# Nanobody edits against tetraacyldisaccharide 4'-kinase

A threonine on a β-strand lay at the centre of the nanobody's site on tetraacyldisaccharide 4'-kinase from Vibrio ishigakensis, where each of the binder's complementarity-determining regions (CDRs) reached it. All structures and binding outcomes described here were computed rather than measured.

Target sequence: MAINLVTGEKKPVTELGTLAAIAAIGHPPRFFNTLEQMHAEVLVTKGFTDHKALSADDIKPLMKETQSLIMTEKDAVKCRDFAEDNWWYLPVSANISQENTKTVLDKINEVLKEYGS

Starting nanobody: DVQLVESGGGLVHPGGSLRLSCAASGRTFSIQAMGWFRQAPGKDREFVAAIHFWLRKPYYADSVQGRFTISRDNDKNSVYLQMNSLKPEDTAVYYCAANAGIWRRGSEKYYDYWGRGTQVTVSS

Computed backbone of the complex, before any changes:
């Protein structure tokens, strides 16, 4: 479930339409893996540095060809004061759930790889 | 301040195969996608294939769909283009490109860094 930055409304990611996704450069891939596993329609992506102050001018050009914007919960904190009606974030709980499943599978595969040689 | 170095080009007979490699160095942590473009003499540069690192999703031009495969080495900043069933019309200089700014699905104009190119020649 994604959460609206302005209203707090909750929606499945698939109901947001076409998406622009923003994330900090060097962020672990779990945010994008979560979007892909939720079948999000991502048309635009943009990375930014953690030290950069974000503004509406930085983000609005990304929305030219998309219906909604999505970001991490951490990044939403940076954007609340200038957020617009179609801006959403993924809560930490959604990311943790997907990451835990993948981490378990990755560890199993690593063990099999070692004993399979 | 990203450098891209292509390799693997050469001469091959029609129906043959080549594998192109592109290694990225420098400030590579911001790269979201890498891809391949090609330019034949007297023609405009055209998109061939790209892979988005964060979405983990490849894209291909219609003219190469089913014959070419783009892949990424997860442990390295390298991408590969496996070119099978090569035709004389695939003859071109192949350029590696990387995106570190705004990436938009299906738009080559957002690639920020370019390699010098590697020649691929398909001839009898």
């Amino acid at each position: 479930m994604a959460i609206n930055l302005v209203t707090g409304e909750k929606k499945p990611v698939t109901e947001l339409g076409t998406l622009a996704a923003i994330a900090a450069i060097g962020h672990p891939p779990r945010f994008f893996n979560t979007l892909e596993q939720m079948h999000a329609e991502v048309l635009v992506t943009k990375g930014f540095t953690d030290h950069k102050a974000l503004s509406a001018d930085d983000i609005k050009p990304l929305m030219k060809e998309t219906q909604s914007l999505i970001m991490t919960e951490k990044d939403a904190v940076k954007c609340r004061d200038f957020a617009e009606d179609n801006w959403w974030y993924l809560p930490v709980s959604a990311n943790i759930s997907q990451e835990n499943t993948k981490t378990v599978l990755d560890k199993i595969n690593e063990v099999l790889k070692e004993y399979g040689s | 301040d990203v450098q891209l170095v292509e390799s693997g080009g050469g001469l091959v007979h029609p129906g043959g195969s080549l594998r192109l490699s592109c290694a990225a160095s420098g400030r590579t942590f911001s790269i979201q996608a890498m891809g391949w473009f090609r330019q034949a003499p007297g023609k405009d540069r055209e998109f061939v294939a790209a892979i988005h690192f964060w979405l983990r999703k490849p894209y291909y031009a219609d003219s190469v769909q089913g014959r070419f495969t783009i892949s990424r080495d997860n442990d390295k900043n390298s991408v590969y283009l496996q070119m099978n069933s090569l035709k004389p019309e695939d003859t071109a200089v192949y350029y590696c490109a990387a995106n570190a700014g705004i990436w938009r699905r299906g738009s080559e104009k957002y690639y920020d860094y370019w390699g010098r190119g590697t020649q691929v020649t398909v001839s009898s």

Residues were numbered sequentially along each chain, not by an antibody scheme. The threonine, target Thr45, was hydrogen-bonded to binder Gln32 in CDR1 and His52 in CDR2, and its backbone paired with that of Trp103 in CDR3. Each trial edited the best design so far, called the reference.

## Trial 1: I102T/E108A

In CDR3, Ile102 rested against target Lys46 and Leu62, while Glu108 had no lasting contact. The predicted outcome of I102T/E108A for binding was essentially no change, and the starting design remained the reference. Thr102 still touched Leu62 and now hydrogen-bonded to Lys46, so a polar contact may have compensated for lost packing.

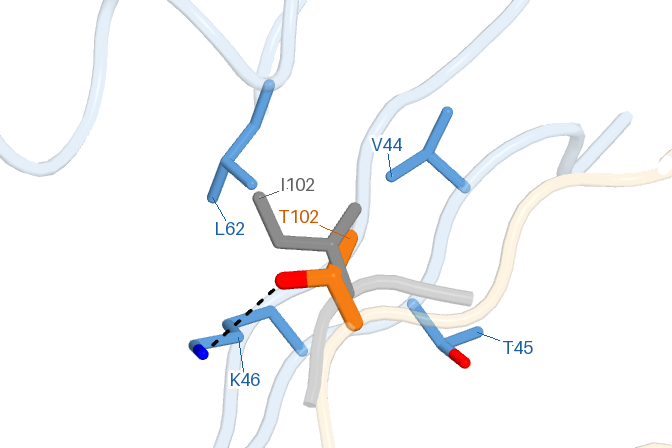
I102T is shown near target Lys46 and Leu62, with the old side chain gray, the new one orange and target residues blue. Here and below, any dashes link polar atoms that lie close in one sampled model; the text goes by what most predictions agree on, which may be fewer bonds.

## Trial 2: F29S/R104V

Phe29 in CDR1 lay against target Ile25. Arg104 in CDR3 touched target Val44, hydrogen-bonded to the Pro61 backbone and formed a salt bridge with Glu65. F29S/R104V improved predicted affinity and became the reference.

Ser29 only grazed Ile25, and Val104 kept just the Val44 contact. In CDR2, however, Arg56 gained a hydrogen bond to target Asn33, and Lys57 settled against target Glu36. The smaller side chains may have let the binder seat differently, although neither edit was tested alone.

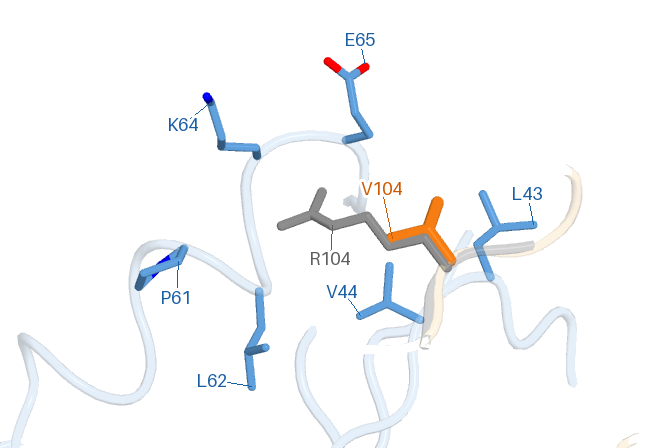
R104V is shown with target Val44, Pro61 and Glu65.

## Trial 3: S30A/A100D/I102L/V104P

Binder Ser30 and Ala100 brushed target Ile25 and Lys46, respectively, while Ile102 met target Leu62 and Val104 met Val44. Set against the reference, the variant's predicted affinity came out far behind. No reliable binding pose emerged. Proline may have distorted the CDR3 backbone beside the target strand, but the other edits could also have contributed.

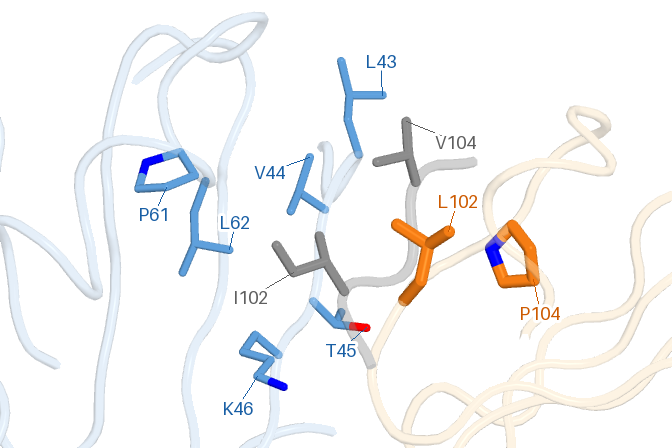
I102L and V104P are laid onto the earlier design's pose, near target Val44, Lys46 and Leu62.

## Trial 4: L55I/I102Q

Leu55 in CDR2 sat against target Phe32 and Val42, and binder Ile102 against target Leu62. For L55I/I102Q, modelled affinity fell relative to the reference.

Gln102 reached both Val44 and Leu62, but Ile55 lost Phe32. The Arg56 hydrogen bond to target Asn33 and the Lys57 packing against target Glu36 also disappeared. Isoleucine branches closer to the backbone than leucine and may have fitted this hydrophobic patch less well.

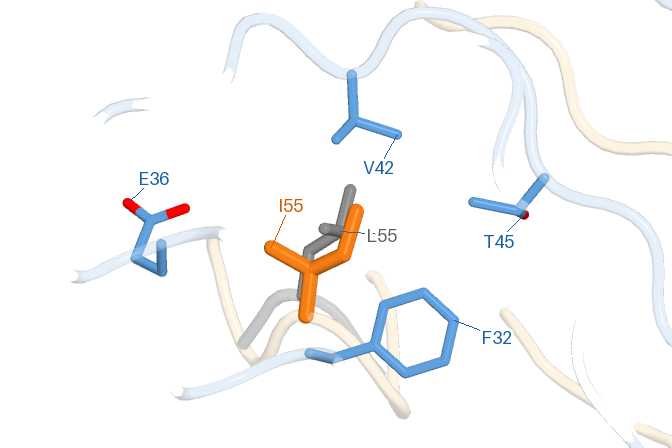
L55I is shown with target Phe32, Glu36 and Val42.

## Trial 5: Q32Y/R56T/G101Y/W103Q

Binder Gln32 and Trp103 both hydrogen-bonded to and pressed against target Thr45. Arg56 bonded to target Asn33, and Gly101 skimmed Thr45 and Lys46. The variant was computed to be a large regression from the reference and could not be placed with confidence. Altering several neighbours of Thr45 together plausibly disrupted the centre of the interface.

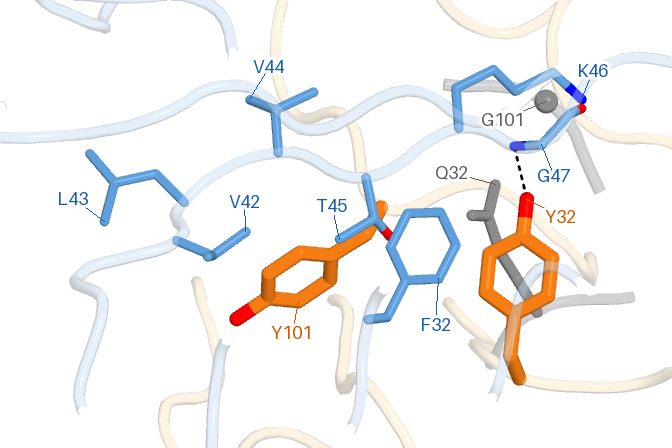
Q32Y and G101Y are shown around target Thr45, Lys46 and Gly47.

## Trial 6: H52N/K57R/A100V/I102T

In CDR2, His52 bonded to and lay against target Thr45, and Lys57 formed a salt bridge with target Glu36. In CDR3, Ala100 grazed target Lys46 and Ile102 touched Leu62. With these edits, the expected outcome for binding was a decline.

Asn52 kept the hydrogen bond, Arg57 kept the salt bridge and Thr102 bonded to Lys46, while Val100 made no stable contact. Binder positions 32 and 52 stopped packing against Thr45, although Leu55 began to. These mixed changes did not clearly explain the decline.

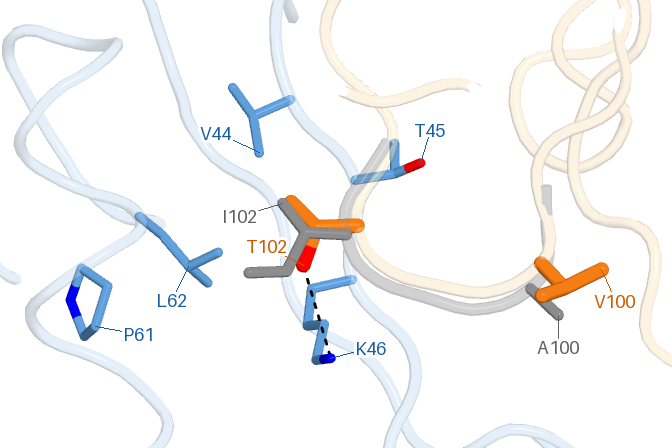
I102T and A100V are shown near target Thr45, Lys46 and Leu62.

## Trial 7: Q32K/I102H

Binder Gln32 held target Thr45 through a hydrogen bond and packing, and Ile102 leaned on target Leu62. Q32K/I102H greatly weakened predicted affinity, leaving no dependable pose. Lysine cannot accept hydrogen bonds as glutamine does and would bring positive charge near target Lys46. That offered a possible cause, though the histidine's effect was not separated.

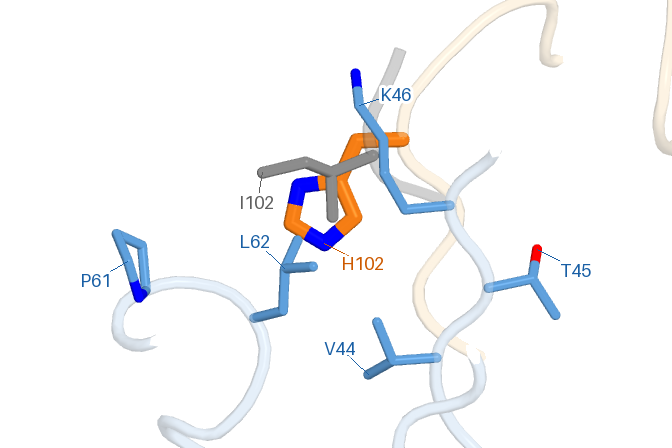
I102H is shown with target Val44, Lys46 and Leu62.

## Trial 8: W103R/V104T

Binder Trp103 paired with the backbone of target Thr45 and packed against that residue, while Val104 covered target Val44. The computed affinity of W103R/V104T came out far behind that of the reference, and its placement was uncertain. Replacing adjacent hydrophobic side chains with charged and polar ones may have removed packing that supported the backbone pairing.

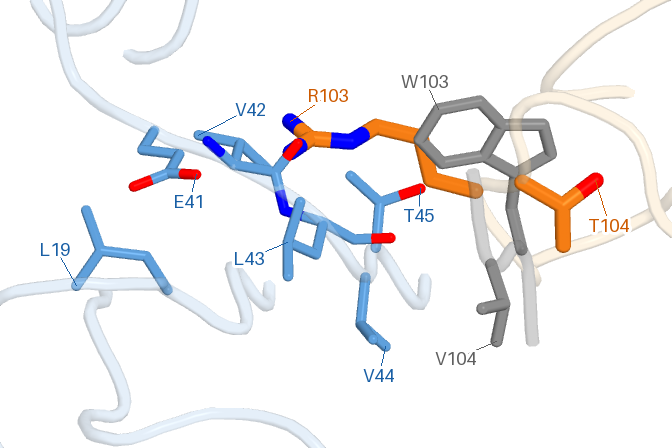
W103R and V104T are laid onto the earlier design's pose, beside target Leu43, Val44 and Thr45.

## Trial 9: W54N/K57R

Trp54 in CDR2 nestled against target His27, Phe32 and Gly47, and Lys57 paired with target Glu36. For W54N/K57R, predicted affinity fell steeply, and no convincing complex formed. Asparagine probably could not cover the surface spanned by the indole ring, although a cost from the more conservative K57R was not excluded.

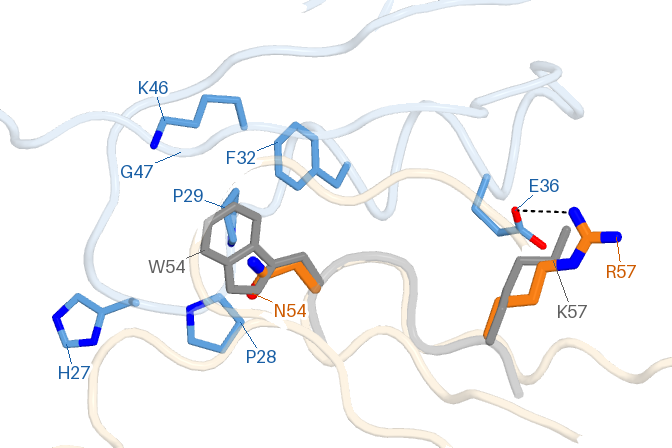
W54N and K57R are shown with target His27, Phe32, Glu36 and Gly47.

## Trial 10: W54D/I102V

These edits replaced binder Trp54, which spanned target His27, Phe32 and Gly47, and Ile102, which touched target Leu62. The modelled result was a large regression from the reference, without a trustworthy pose. A small, charged aspartate would be costly to bury against phenylalanine, making W54D the likelier cause.

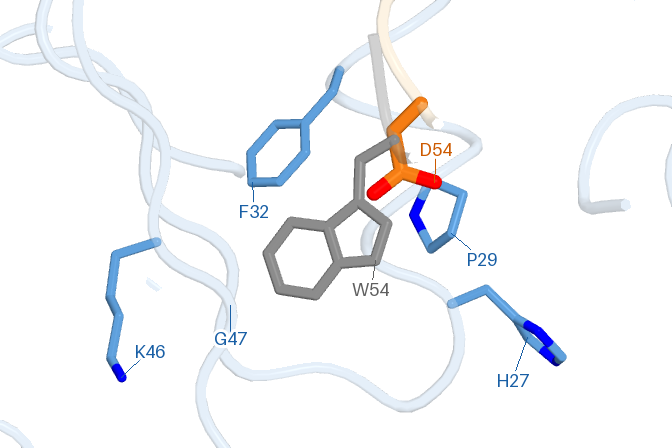
W54D is shown with target His27, Phe32 and Gly47.

## Trial 11: S30N/G101P/V104P/R105K

Binder Ser30 lightly touched target Ile25, as Gly101 did Thr45 and Lys46. Val104 met target Val44, and Arg105 lay against target Leu43, their backbones hydrogen-bonded. The predicted outcome for binding was a severe decline, with no well-defined pose. Proline restricts the backbone and lacks an amide hydrogen, so it probably suited this strand-pairing stretch of CDR3 poorly.

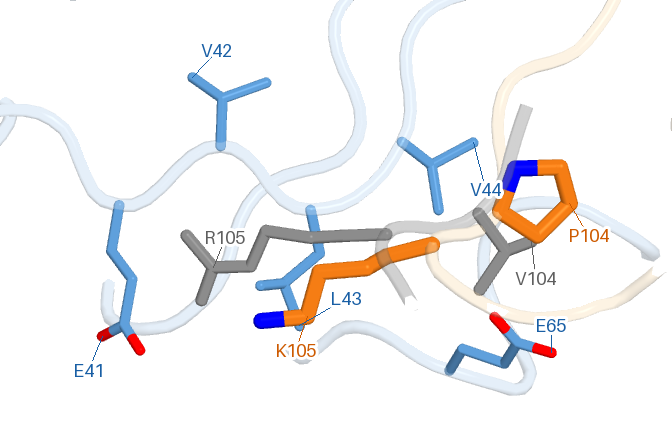
V104P and R105K are shown beside target Leu43, Val44 and Glu65.

## Trial 12: Q32F/R105E

Binder Gln32 hydrogen-bonded to target Thr45, and Arg105 paired with the backbone of target Leu43. Q32F/R105E sharply weakened expected affinity, and the binder could not be reliably positioned. Phenylalanine offers no side-chain hydrogen bond for Thr45, which may have mattered, though the charge reversal at binder position 105 could have shared the blame.

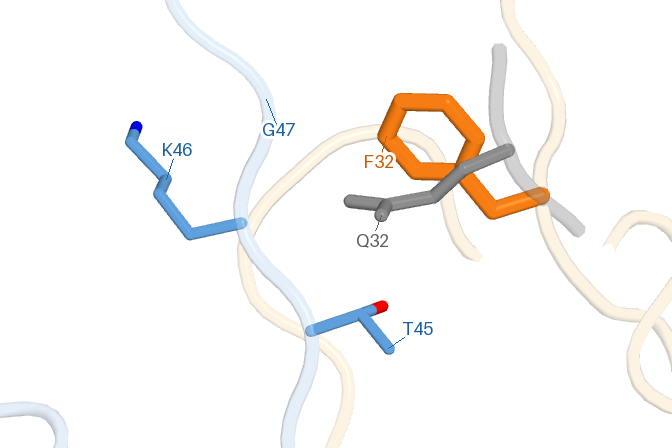
Q32F is shown with target Thr45, Lys46 and Gly47.

## Trial 13: L55E/R105L

Binder Leu55 occupied the patch formed by target Phe32 and Val42, while Arg105 ran alongside target Leu43. In predicted affinity, L55E/R105L came out far behind the reference. No credible pose was obtained. Glutamate would place a charge on a hydrophobic surface near target Glu36, a likely penalty that this pair of edits did not isolate.

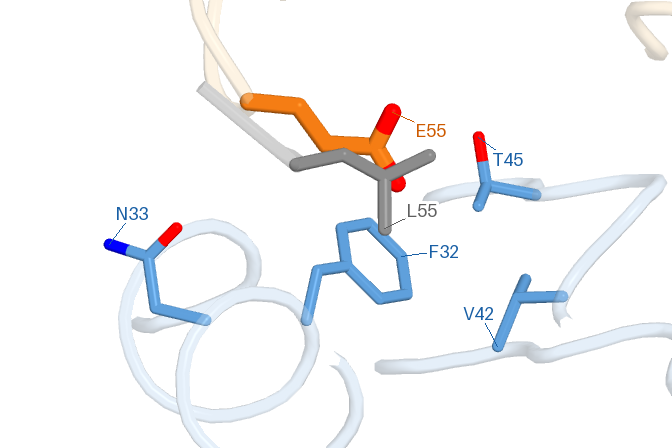
L55E is shown with target Phe32, Asn33 and Val42.

## Trial 14: I31T/G101E

Ile31 in CDR1 had no persistent contact, and Gly101 in CDR3 only skimmed target Thr45 and Lys46. For I31T/G101E, computed affinity rose, and the variant became the reference.

Glu101 formed a salt bridge with target Lys46 and a backbone hydrogen bond with Gly47, although binder Trp103 stopped packing against Thr45. Thr31 still made no steady contact. The gain therefore probably came from charge complementarity and longer strand pairing, though an indirect effect of I31T remained possible.

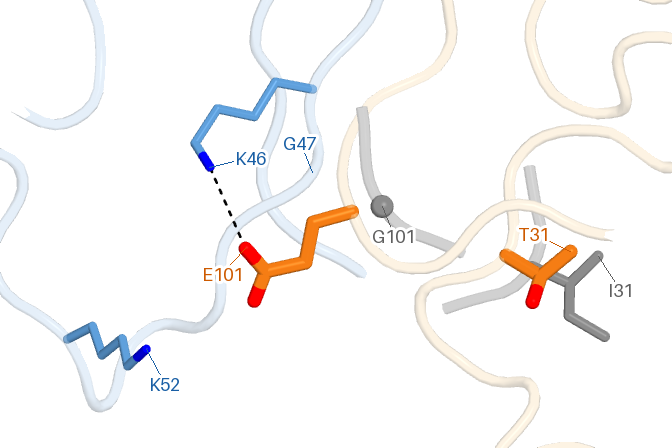
G101E and I31T are shown with target Lys46, Gly47 and Lys52.

## Trial 15: H52N/I102T

Binder His52 bonded to and rested on target Thr45, and Ile102 contacted target Lys46 and Leu62. H52N/I102T brought about no appreciable change in predicted binding and was not carried forward.

Asn52 preserved the Thr45 hydrogen bond, and Thr102 traded packing for a hydrogen bond to Lys46. Binder Leu55 gained contact with Thr45, while Gln32 lost its packing against Lys46. This tolerance suggested that K57R or A100V lay behind the decline in trial 6, although the reference had since changed.

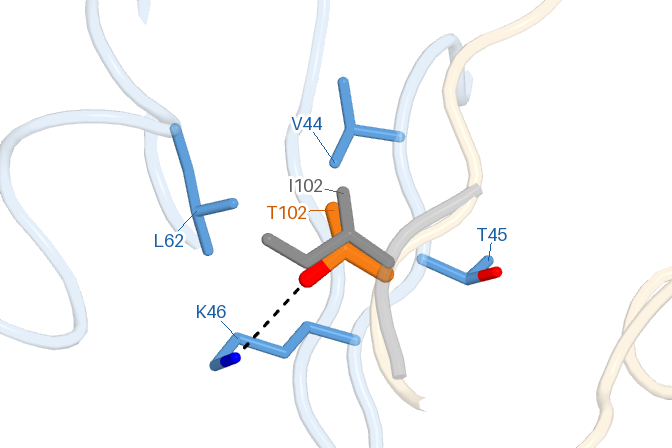
I102T is shown near target Thr45, Lys46 and Leu62.

## Trial 16: I102T/R105N/E108A/Y110W

In CDR3, Ile102 touched target Lys46 and Leu62, Arg105 paired with target Leu43, and Glu108 and Tyr110 had no regular contacts. The modelled outcome for binding was an improvement, and this variant became the reference.

Thr102 hydrogen-bonded to Lys46, and Asn105 retained the backbone bond and packing with Leu43. Neither Ala108 nor Trp110 engaged the target steadily. Elsewhere, binder Tyr59 gained a hydrogen bond to the target Val42 backbone, Trp103 regained its packing against Thr45, and Val104 reached target Glu65. The loops may have seated more closely, but no single edit could be credited; I102T/E108A had been neutral in the starting design.

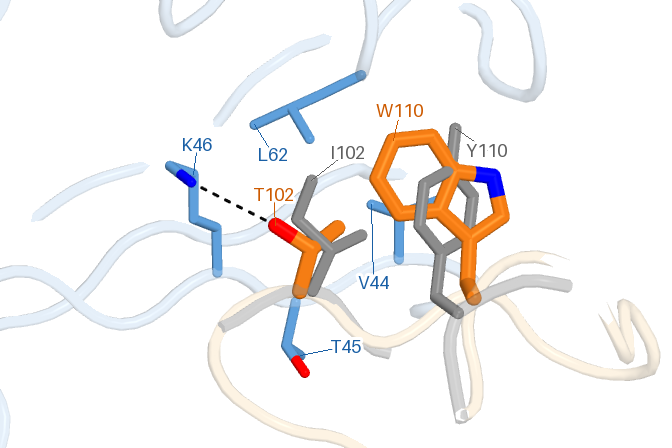
I102T and Y110W are shown with target Val44, Lys46 and Leu62.

## Trial 17: H52N/W54F/K57R/V104I

In CDR2, His52 bonded to target Thr45, Trp54 covered target His27, Phe32 and Gly47, and Lys57 only brushed target Glu36 and Ala40. Binder Val104 lay against target Val44 and Glu65. The edits greatly weakened predicted affinity, and the pose became uncertain.

Because H52N had been tolerated, one reading was that even phenylalanine could not replace the larger tryptophan ring. However, K57R had also appeared only in losing variants, and V104I was not tested separately.

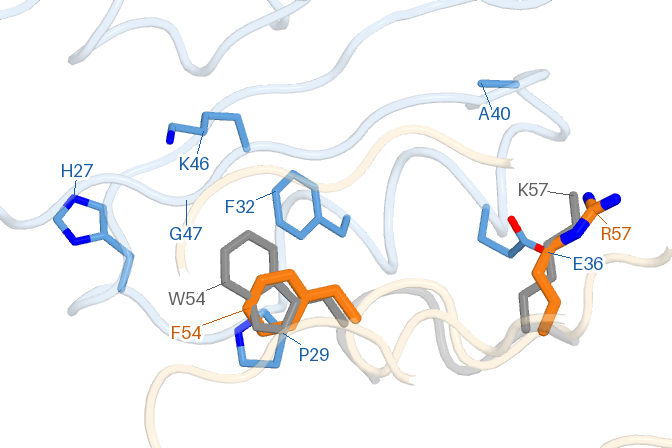
W54F and K57R are shown with target His27, Phe32, Glu36 and Ala40.

## The final design and what the predictions favored

The best design came from trial 16 and carried F29S/I31T/G101E/I102T/R104V/R105N/E108A/Y110W. Its predicted binding was far better than that of the start, and its interface was modelled with confidence.

Final nanobody: DVQLVESGGGLVHPGGSLRLSCAASGRTSSTQAMGWFRQAPGKDREFVAAIHFWLRKPYYADSVQGRFTISRDNDKNSVYLQMNSLKPEDTAVYYCAANAETWVNGSAKWYDYWGRGTQVTVSS

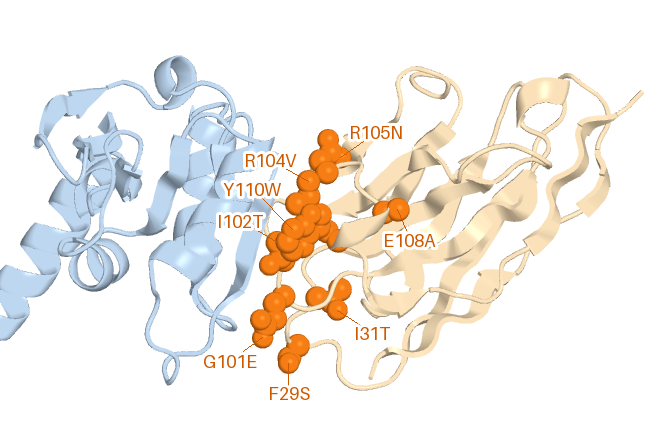
The whole final complex is shown with the target pale blue, the binder pale orange and side chains that differ from the start as orange spheres.

The predictions favored a CDR3 that paired its backbone with the target from Leu43 to Gly47, through binder positions 105, 103 and 101. The preferred side chains were glutamate at 101 to meet target Lys46, tryptophan at 103 lying along Leu43 to Thr45, and a compact valine at 104 against Val44. Binder position 102 accepted isoleucine or threonine, and 105 accepted arginine or asparagine.

Around target Thr45, the models favored hydrogen-bonding partners: glutamine at binder position 32 and histidine or asparagine at 52. Beside target Phe32, they favored hydrophobic cover from binder Trp54 and Leu55.

The edits to avoid, each inferred from combined changes, were proline in the paired stretch of CDR3, aromatic or positive replacements for binder Gln32, acidic residues facing target Phe32, and loss of either Trp54 or Trp103 from the binder.